A minibinder for an HTH-type transcriptional regulator from Gordonia

The binder covers a mostly helical surface of this HTH-type transcriptional regulator from Gordonia. Leucines, valines, tyrosines, an isoleucine and a methionine give the patch a largely hydrophobic character, with charged and polar side chains and a few loop residues completing it.

The target sequence is: MPLDPAAPPDSERLAPVHRLLVLAEQYPEVYRILVGRSTGGMVLRSTRDLVERLLTEQMAGRLEVAEQDFAATIAFLSWGVVGMQAAIADSGGALTARRAYDIVAGLLAPAEP

The starting binder, 63 residues long, is: VSDDDEEFFKFLYAVVRELRRRAEEGDDDDAAADVRVILRVARKDPKARAFIDREERRRRRRR

Backbone model:
Amino acid sequence: MPLDPAAPPDSERLAPVHRLLVLAEQYPEVYRILVGRSTGGMVLRSTRDLVERLLTEQMAGRLEVAEQDFAATIAFLSWGVVGMQAAIADSGGALTARRAYDIVAGLLAPAEP
Amino acid sequence: VSDDDEEFFKFLYAVVRELRRRAEEGDDDDAAADVRVILRVARKDPKARAFIDREERRRRRRR
């Protein structure tokens, strides 16, 4: 019988993403204001910019992308993380950070030959 | 206080700090109101309330 799913280890390339998603799971009322559908543009942009800054710092050396592509990759990922934080916060507990992370990791997985 | 709680507080106050900076720069009443709403909602959690009250007292005393 497999053990219950746990947080991905710190060595996984997307572990920083999971940590950010956990915040929306643990504080959903706050994240509905920060990233929700009725959130004002300044708050939403400030939150997304913070996520981008955190991922820039925490994903360095973790992504297998060309150096010139790193900033664009993080910009894209930061919007995806904010969108997933909103989904988690609006789910009433139905979407966990782990499930949301598995979705993101699955979409970003390298294609297998 | 867990590691997840500490990460939340750092995240929360990074957003609050940026919104306050924008409100001062642009004389933006909406940003100031947003900070008040964010902190009011966050204070519903007892752990966050204690942290917020301490940080807001520290901010006022440093001024």

From the binder's first helix, Phe8 and Phe11 lie against the target around Tyr31, while Leu19 and Arg22 reach the region of target Met42. From its second helix, Ile38 and Val41 cover the target's stretch from Glu29 to Leu34. All structures and rankings here come from computed predictions of the interface, not from measurements of binding. Each variant is made from, and compared with, the best design so far, which I call the working design. Swaps always refer to binder residues.

The first variant combines Glu7Ser and Leu12Phe in the first helix, and it ranks far lower. Glu7 only grazes target Arg19 and Leu23, as Leu12 does target Val30. The variant cannot be placed reliably on the target, so there are no new contacts to read, and neither swap can be singled out.

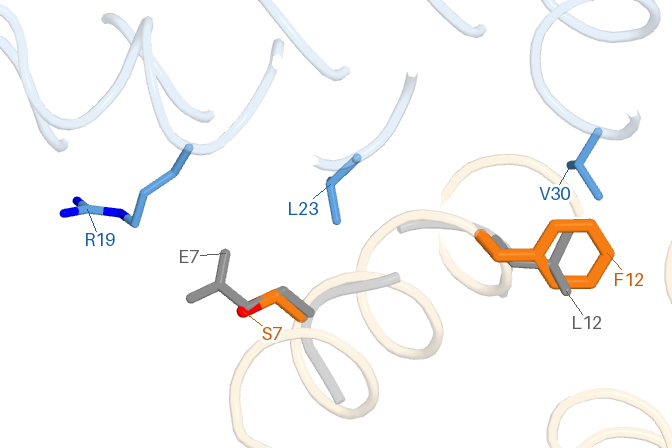
Leu12Phe and Glu7Ser near target Arg19, Leu23 and Val30, with old side chains in gray, new ones in orange and target residues in blue. Here and below, any dashes link polar atoms that lie close in one sampled model; the text follows the consensus of the predictions, so the two can differ.

Phe11Trp with Ala14Gly comes out behind in the prediction. Phe11 sits among target Leu20, Leu23, Tyr31, Thr47, Leu50, Val51 and Leu54. Of these the tryptophan keeps only Thr47 and Leu50, adding Leu34 and Ser46, as though the larger ring cannot settle into the same hollow. Glycine gives up alanine's contact with Leu50. Elsewhere, binder Asp5 loses its hydrogen bond to target Tyr27, Phe8 leaves target Val30, and Arg22 loses its salt bridge to target Asp49.

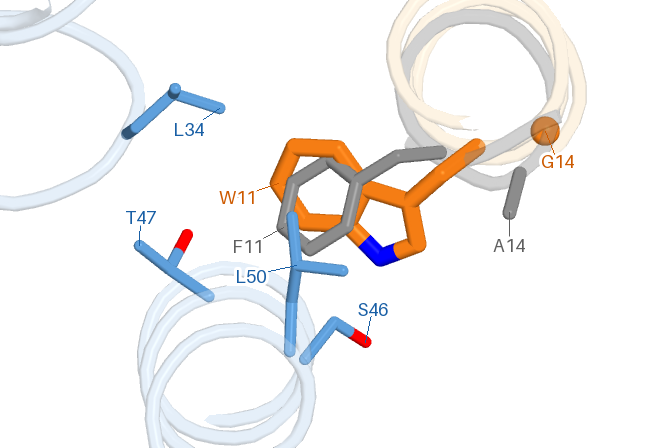
Phe11Trp and Ala14Gly with target Leu34, Ser46, Thr47 and Leu50, the old binder superposed on the new pose.

Pairing Phe11Ile with Arg22Val puts the design far behind, with no dependable model of the complex. Isoleucine is hydrophobic but lacks the ring's reach into the target's leucines, and valine cannot reproduce arginine's charge pairing with target Asp49. Either loss could matter.

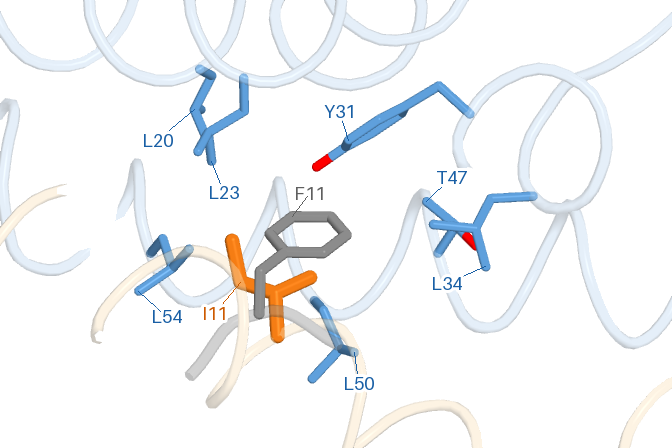
Phe11Ile among target Leu20, Leu23, Tyr31, Leu50 and Leu54.

In the second helix, Ala31Ile plus Ile38Tyr ranks much lower. In the working design Ala31 just brushes target Met42, and Ile38 rests on target Leu34. Both swaps add bulk facing the target, so crowding is plausible, though the variant's position is too uncertain to show it.

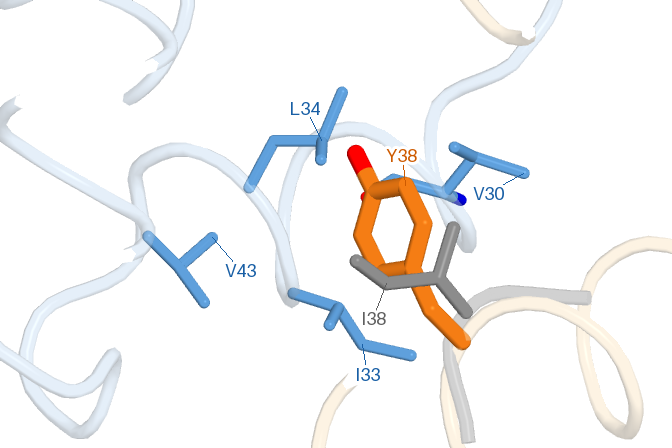
Ile38Tyr beside target Val30, Ile33, Leu34 and Val43, the variant superposed on the earlier design's pose.

Val37Asn and Val41Phe together come out far behind. Val37 lightly touches target Ile33, while Val41 fits against target Glu29, Val30 and Ile33. No trustworthy arrangement emerges for the variant. A polar amide beside a greasy patch, or a ring in a space suited to valine, might each be responsible.

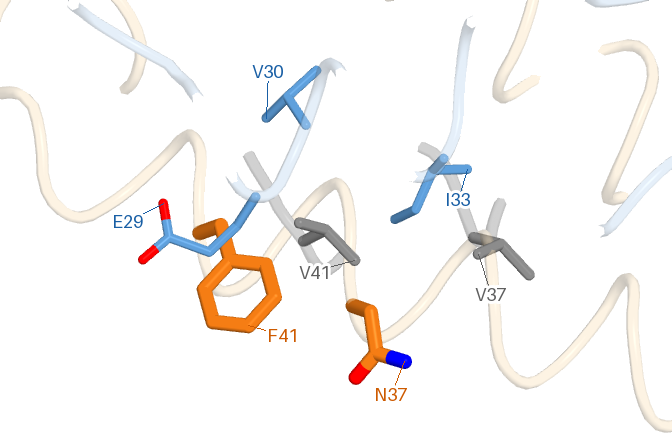
Val41Phe and Val37Asn with target Glu29, Val30 and Ile33.

Glu7Val, made alone, ranks lower. Valine actually makes fuller contact with target Arg19 and Leu23 than the glutamate does, so packing does not explain the result. The cost may lie in removing a negative charge near that arginine, or in valine's weaker preference for a helix.

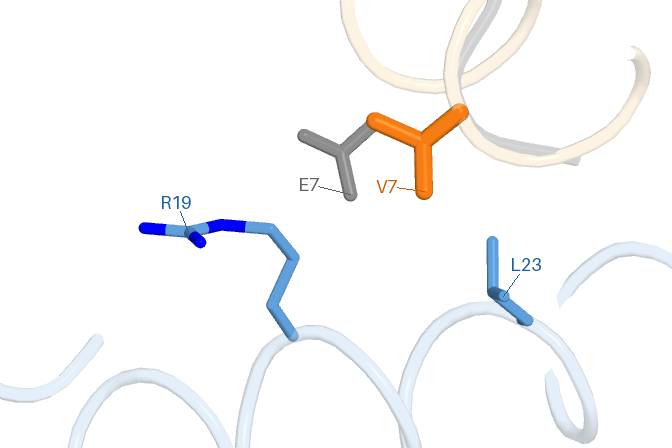
Glu7Val next to target Arg19 and Leu23.

At the same position, Glu7Pro falls far behind in the prediction. The glancing contacts with target Arg19 and Leu23 give way to a complex that cannot be modelled with confidence. Proline has no backbone amide hydrogen to donate, and it may distort the helix just before binder Phe8 and Phe11.

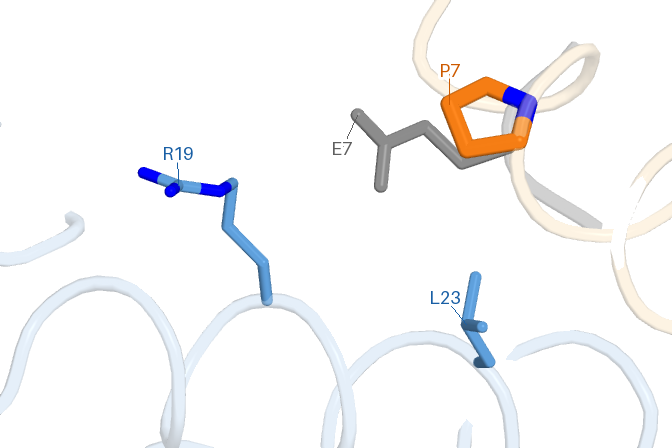
Glu7Pro near target Arg19 and Leu23, the variant overlaid on the earlier design's pose.

Further along the first helix, Leu19Phe ranks far lower. Leucine lies against target Met42 and Val43, whereas the phenylalanine variant finds no well-defined placement. Both side chains are hydrophobic, so I suspect the size and rigid shape of the ring.

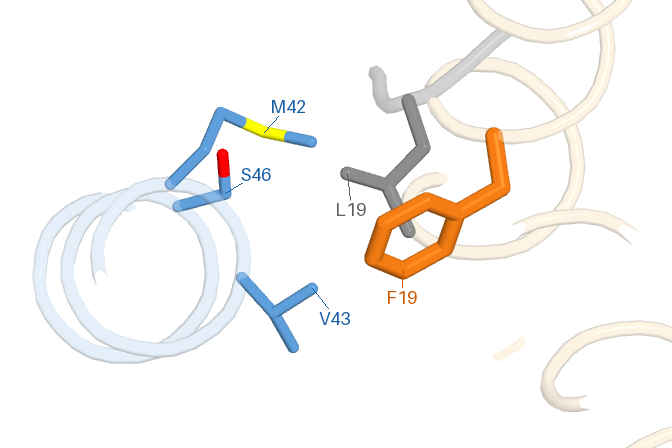
Leu19Phe facing target Met42, Val43 and Ser46.

Arg22Phe comes out a long way behind. Arginine does two jobs here, leaning on target Met42 and forming a salt bridge with target Asp49. A phenyl ring could in principle do the first but offers a carboxylate little, and the prediction leaves this variant's docking unresolved.

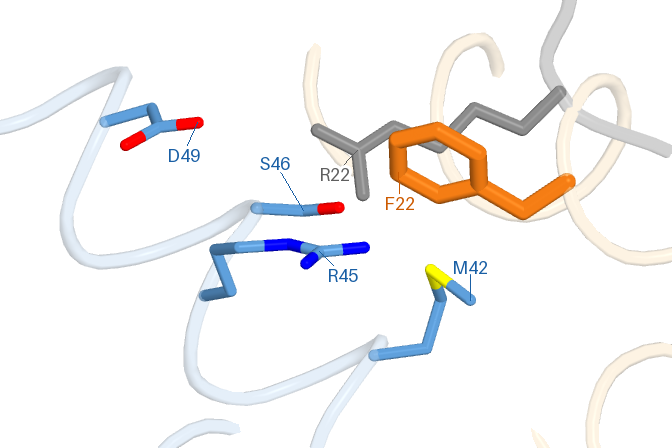
Arg22Phe with target Met42, Arg45, Ser46 and Asp49.

With Arg22Tyr, the variant ranks lower than the working design. Tyrosine keeps the contact with target Met42 but loses the bridge to Asp49. New salt bridges appear from binder Glu7 to target Arg19 and from binder Glu18 to target Arg53, without making up the difference. The hydroxyl may suit this polar neighborhood better than a bare ring, which would explain a smaller drop than with phenylalanine.

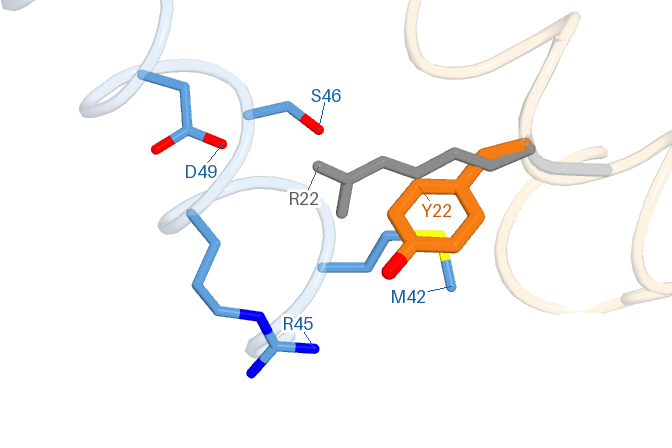
Arg22Tyr with target Met42, Arg45, Ser46 and Asp49.

Phe8Asn, combined with Asp28Ile in the loop between the helices, ranks much lower. Phe8 nestles against target Tyr27, Val30 and Tyr31, while Asp28 hardly reaches target Met42. Losing the aromatic packing is the more obvious suspect, but the swaps are not tested separately and the variant has no reliable structure on the target.

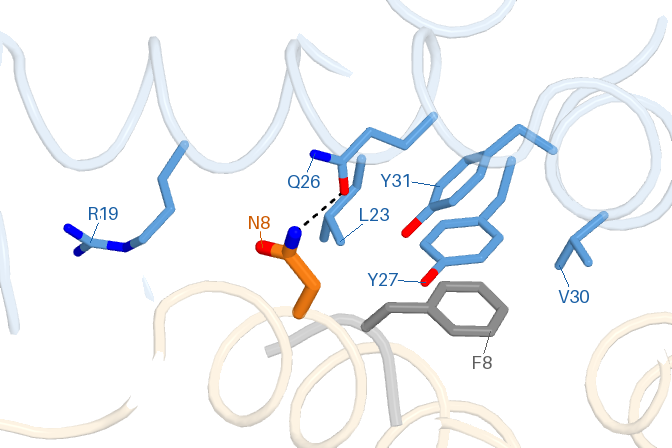
Phe8Asn near target Leu23, Tyr27, Val30 and Tyr31.

Leu19Phe together with Ala31Phe comes out far behind. Both original residues face target Met42, the leucine closely and the alanine faintly, and with two rings there the binder's placement is uncertain. Leu19Phe causes a large drop alone, so all we learn about Ala31Phe is that it provides no rescue.

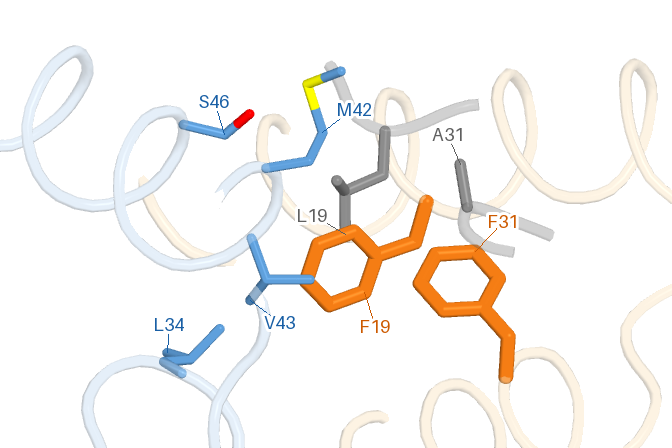
Leu19Phe and Ala31Phe around target Leu34, Met42, Val43 and Ser46.

In the loop after the second helix, Asp45Trp ranks far lower. Aspartate rests against target Tyr27. Tryptophan can stack with tyrosine, but no convincing complex is predicted, and the old contact alone does not tell us whether bulk, charge or loop shape is at fault.

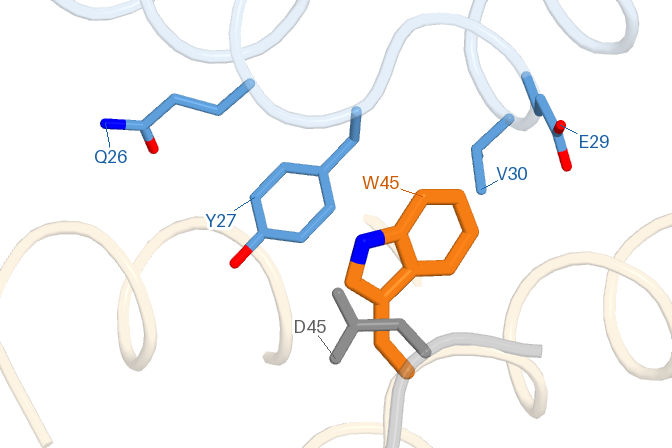
Asp45Trp beside target Gln26, Tyr27, Glu29 and Val30.

Ile38Leu lands far behind the working design. The side chain that meets target Leu34 keeps its size and hydrophobicity, and only its branch point moves, yet the binder no longer docks in a dependable way. This suggests that the site is sensitive to shape.

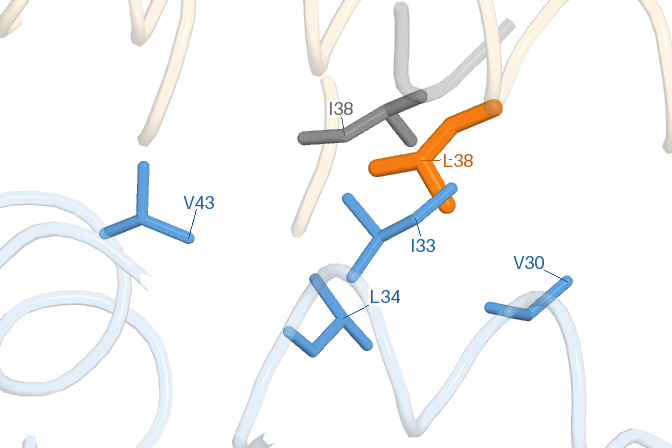
Ile38Leu with target Val30, Ile33, Leu34 and Val43.

Ile38Met also ranks much lower, leaving no interpretable contacts in place of the one with target Leu34. Methionine is longer and more flexible than isoleucine. Like leucine and tyrosine, it lacks a branch next to the backbone, which may be what lets isoleucine fit here.

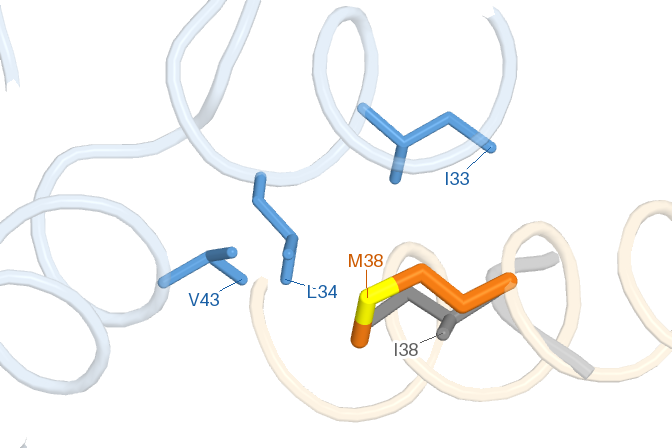
Ile38Met against target Ile33, Leu34 and Val43.

Leu19Val comes out far ahead in the prediction and becomes the working design. The shorter side chain lets go of target Met42 but stays on Val43. Around it, binder Glu18 now meets target Ser46, binder Asp34 hydrogen-bonds to the backbone of target Gly40, and binder Ile38 reaches target Ile33. My reading is that trimming this position lets both helices settle closer, which also fits the large drop with phenylalanine.

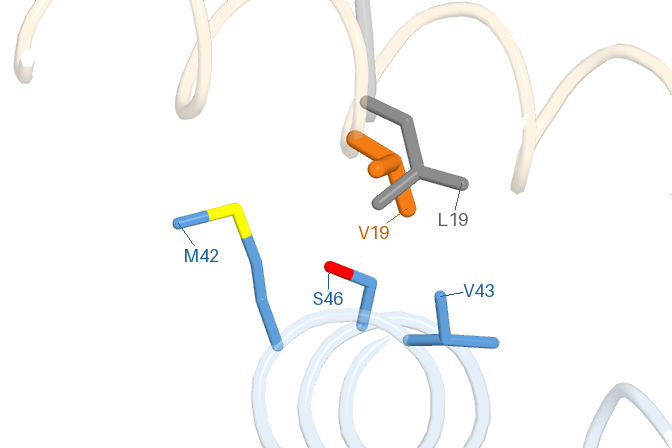
Leu19Val facing target Met42, Val43 and Ser46.

With Val19 carried forward, Phe11Leu plus Asp28Val ranks far lower. In the working design, Phe11 touches target Leu34 as well as its earlier partners, and Asp28 lies against target Met42. The variant alters both sites and cannot be positioned with confidence, so this pair alone does not separate their effects.

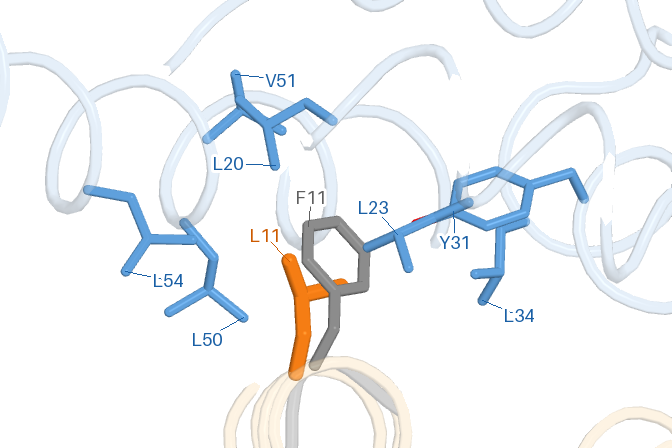
Phe11Leu among target Leu20, Leu23, Tyr31, Leu34 and Leu50.

Phe11Leu by itself comes out far behind too. Of the whole hydrophobic cluster around the ring, leucine retains only target Leu50. Binder Val15 picks up target Leu34, while Arg22 loses a hydrogen bond to target Ser46. This swap is thus enough for a large drop without Asp28Val, probably because leucine leaves the hollow underfilled.

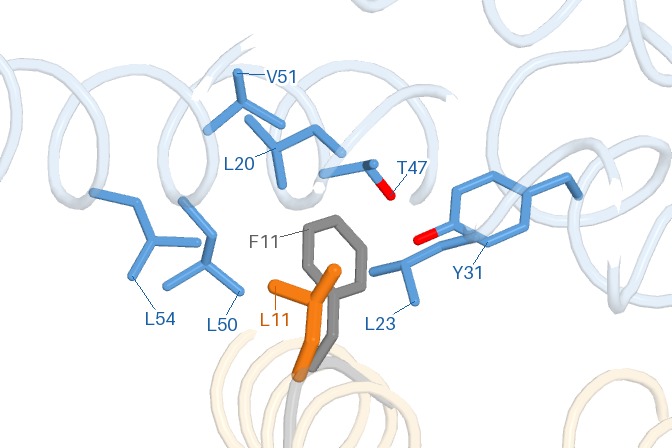
Phe11Leu with target Leu20, Leu23, Tyr31, Thr47 and Leu50.

Asp3Arg and Glu6Arg, near the start of the first helix, together rank higher, and both are kept. Neither original residue has a persistent contact with the target, nor does Arg6. Arg3 ends up near target Arg19, where like charges should repel, so the contacts do not explain the gain. Easing repulsion within this very acidic stretch of the binder is one possibility, but neither swap can be credited alone.

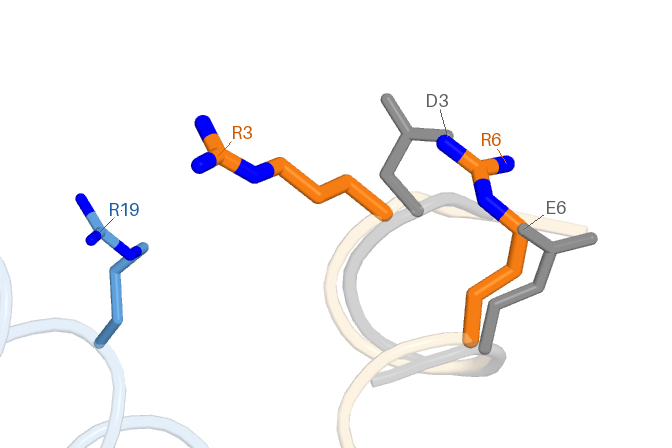
Asp3Arg and Glu6Arg with target Arg19.

The best design overall carries Asp3Arg, Glu6Arg and Leu19Val. It ranks far higher than the starting binder, and its interface is predicted with confidence.

Its sequence is: VSRDDREFFKFLYAVVREVRRRAEEGDDDDAAADVRVILRVARKDPKARAFIDREERRRRRRR

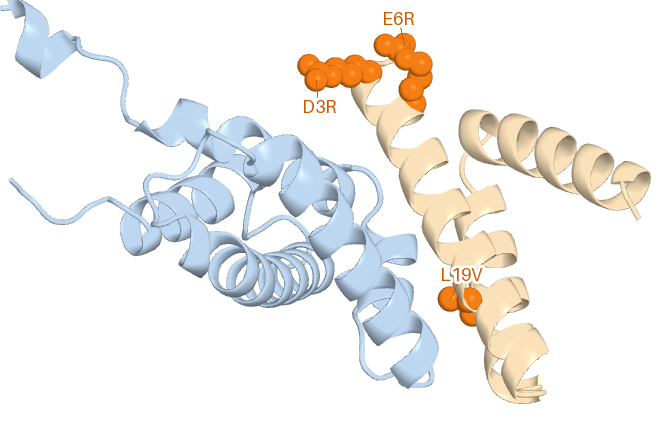
The whole final complex, with the target in pale blue, the binder in pale orange and the side chains changed from the start as orange spheres.

What the predictions favor on this target is closely fitted hydrophobic packing with polar contacts around it. Binder position 11 does best with phenylalanine in the leucine-rich hollow by target Tyr31: leucine loses most of that packing, and the paired swaps that include isoleucine or tryptophan also rank lower. Position 19 prefers a small valine against target Val43, and position 38 prefers isoleucine against target Ile33, Leu34 and Val43, even over its close relatives. Binder Phe8 and Val41 complete the packing around target Val30 and look worth keeping, though each is changed only alongside another swap.

Among the polar positions, the predictions favor arginine at 22, where one side chain engages target Met42, Ser46 and Asp49. They also favor glutamate at 7, which pairs with target Arg19 in the final model, and aspartate at 45 beside target Tyr27. Hydrogen bonds from binder Asp5 and Asp34, and a salt bridge from binder Lys44 to target Glu29, are present but untested, while arginines at 3 and 6 help as a pair for reasons that remain unclear. The things to avoid are proline within the first helix, aromatic rings at 19, 22 or 45, and the assumption that one hydrophobic side chain can stand in for another.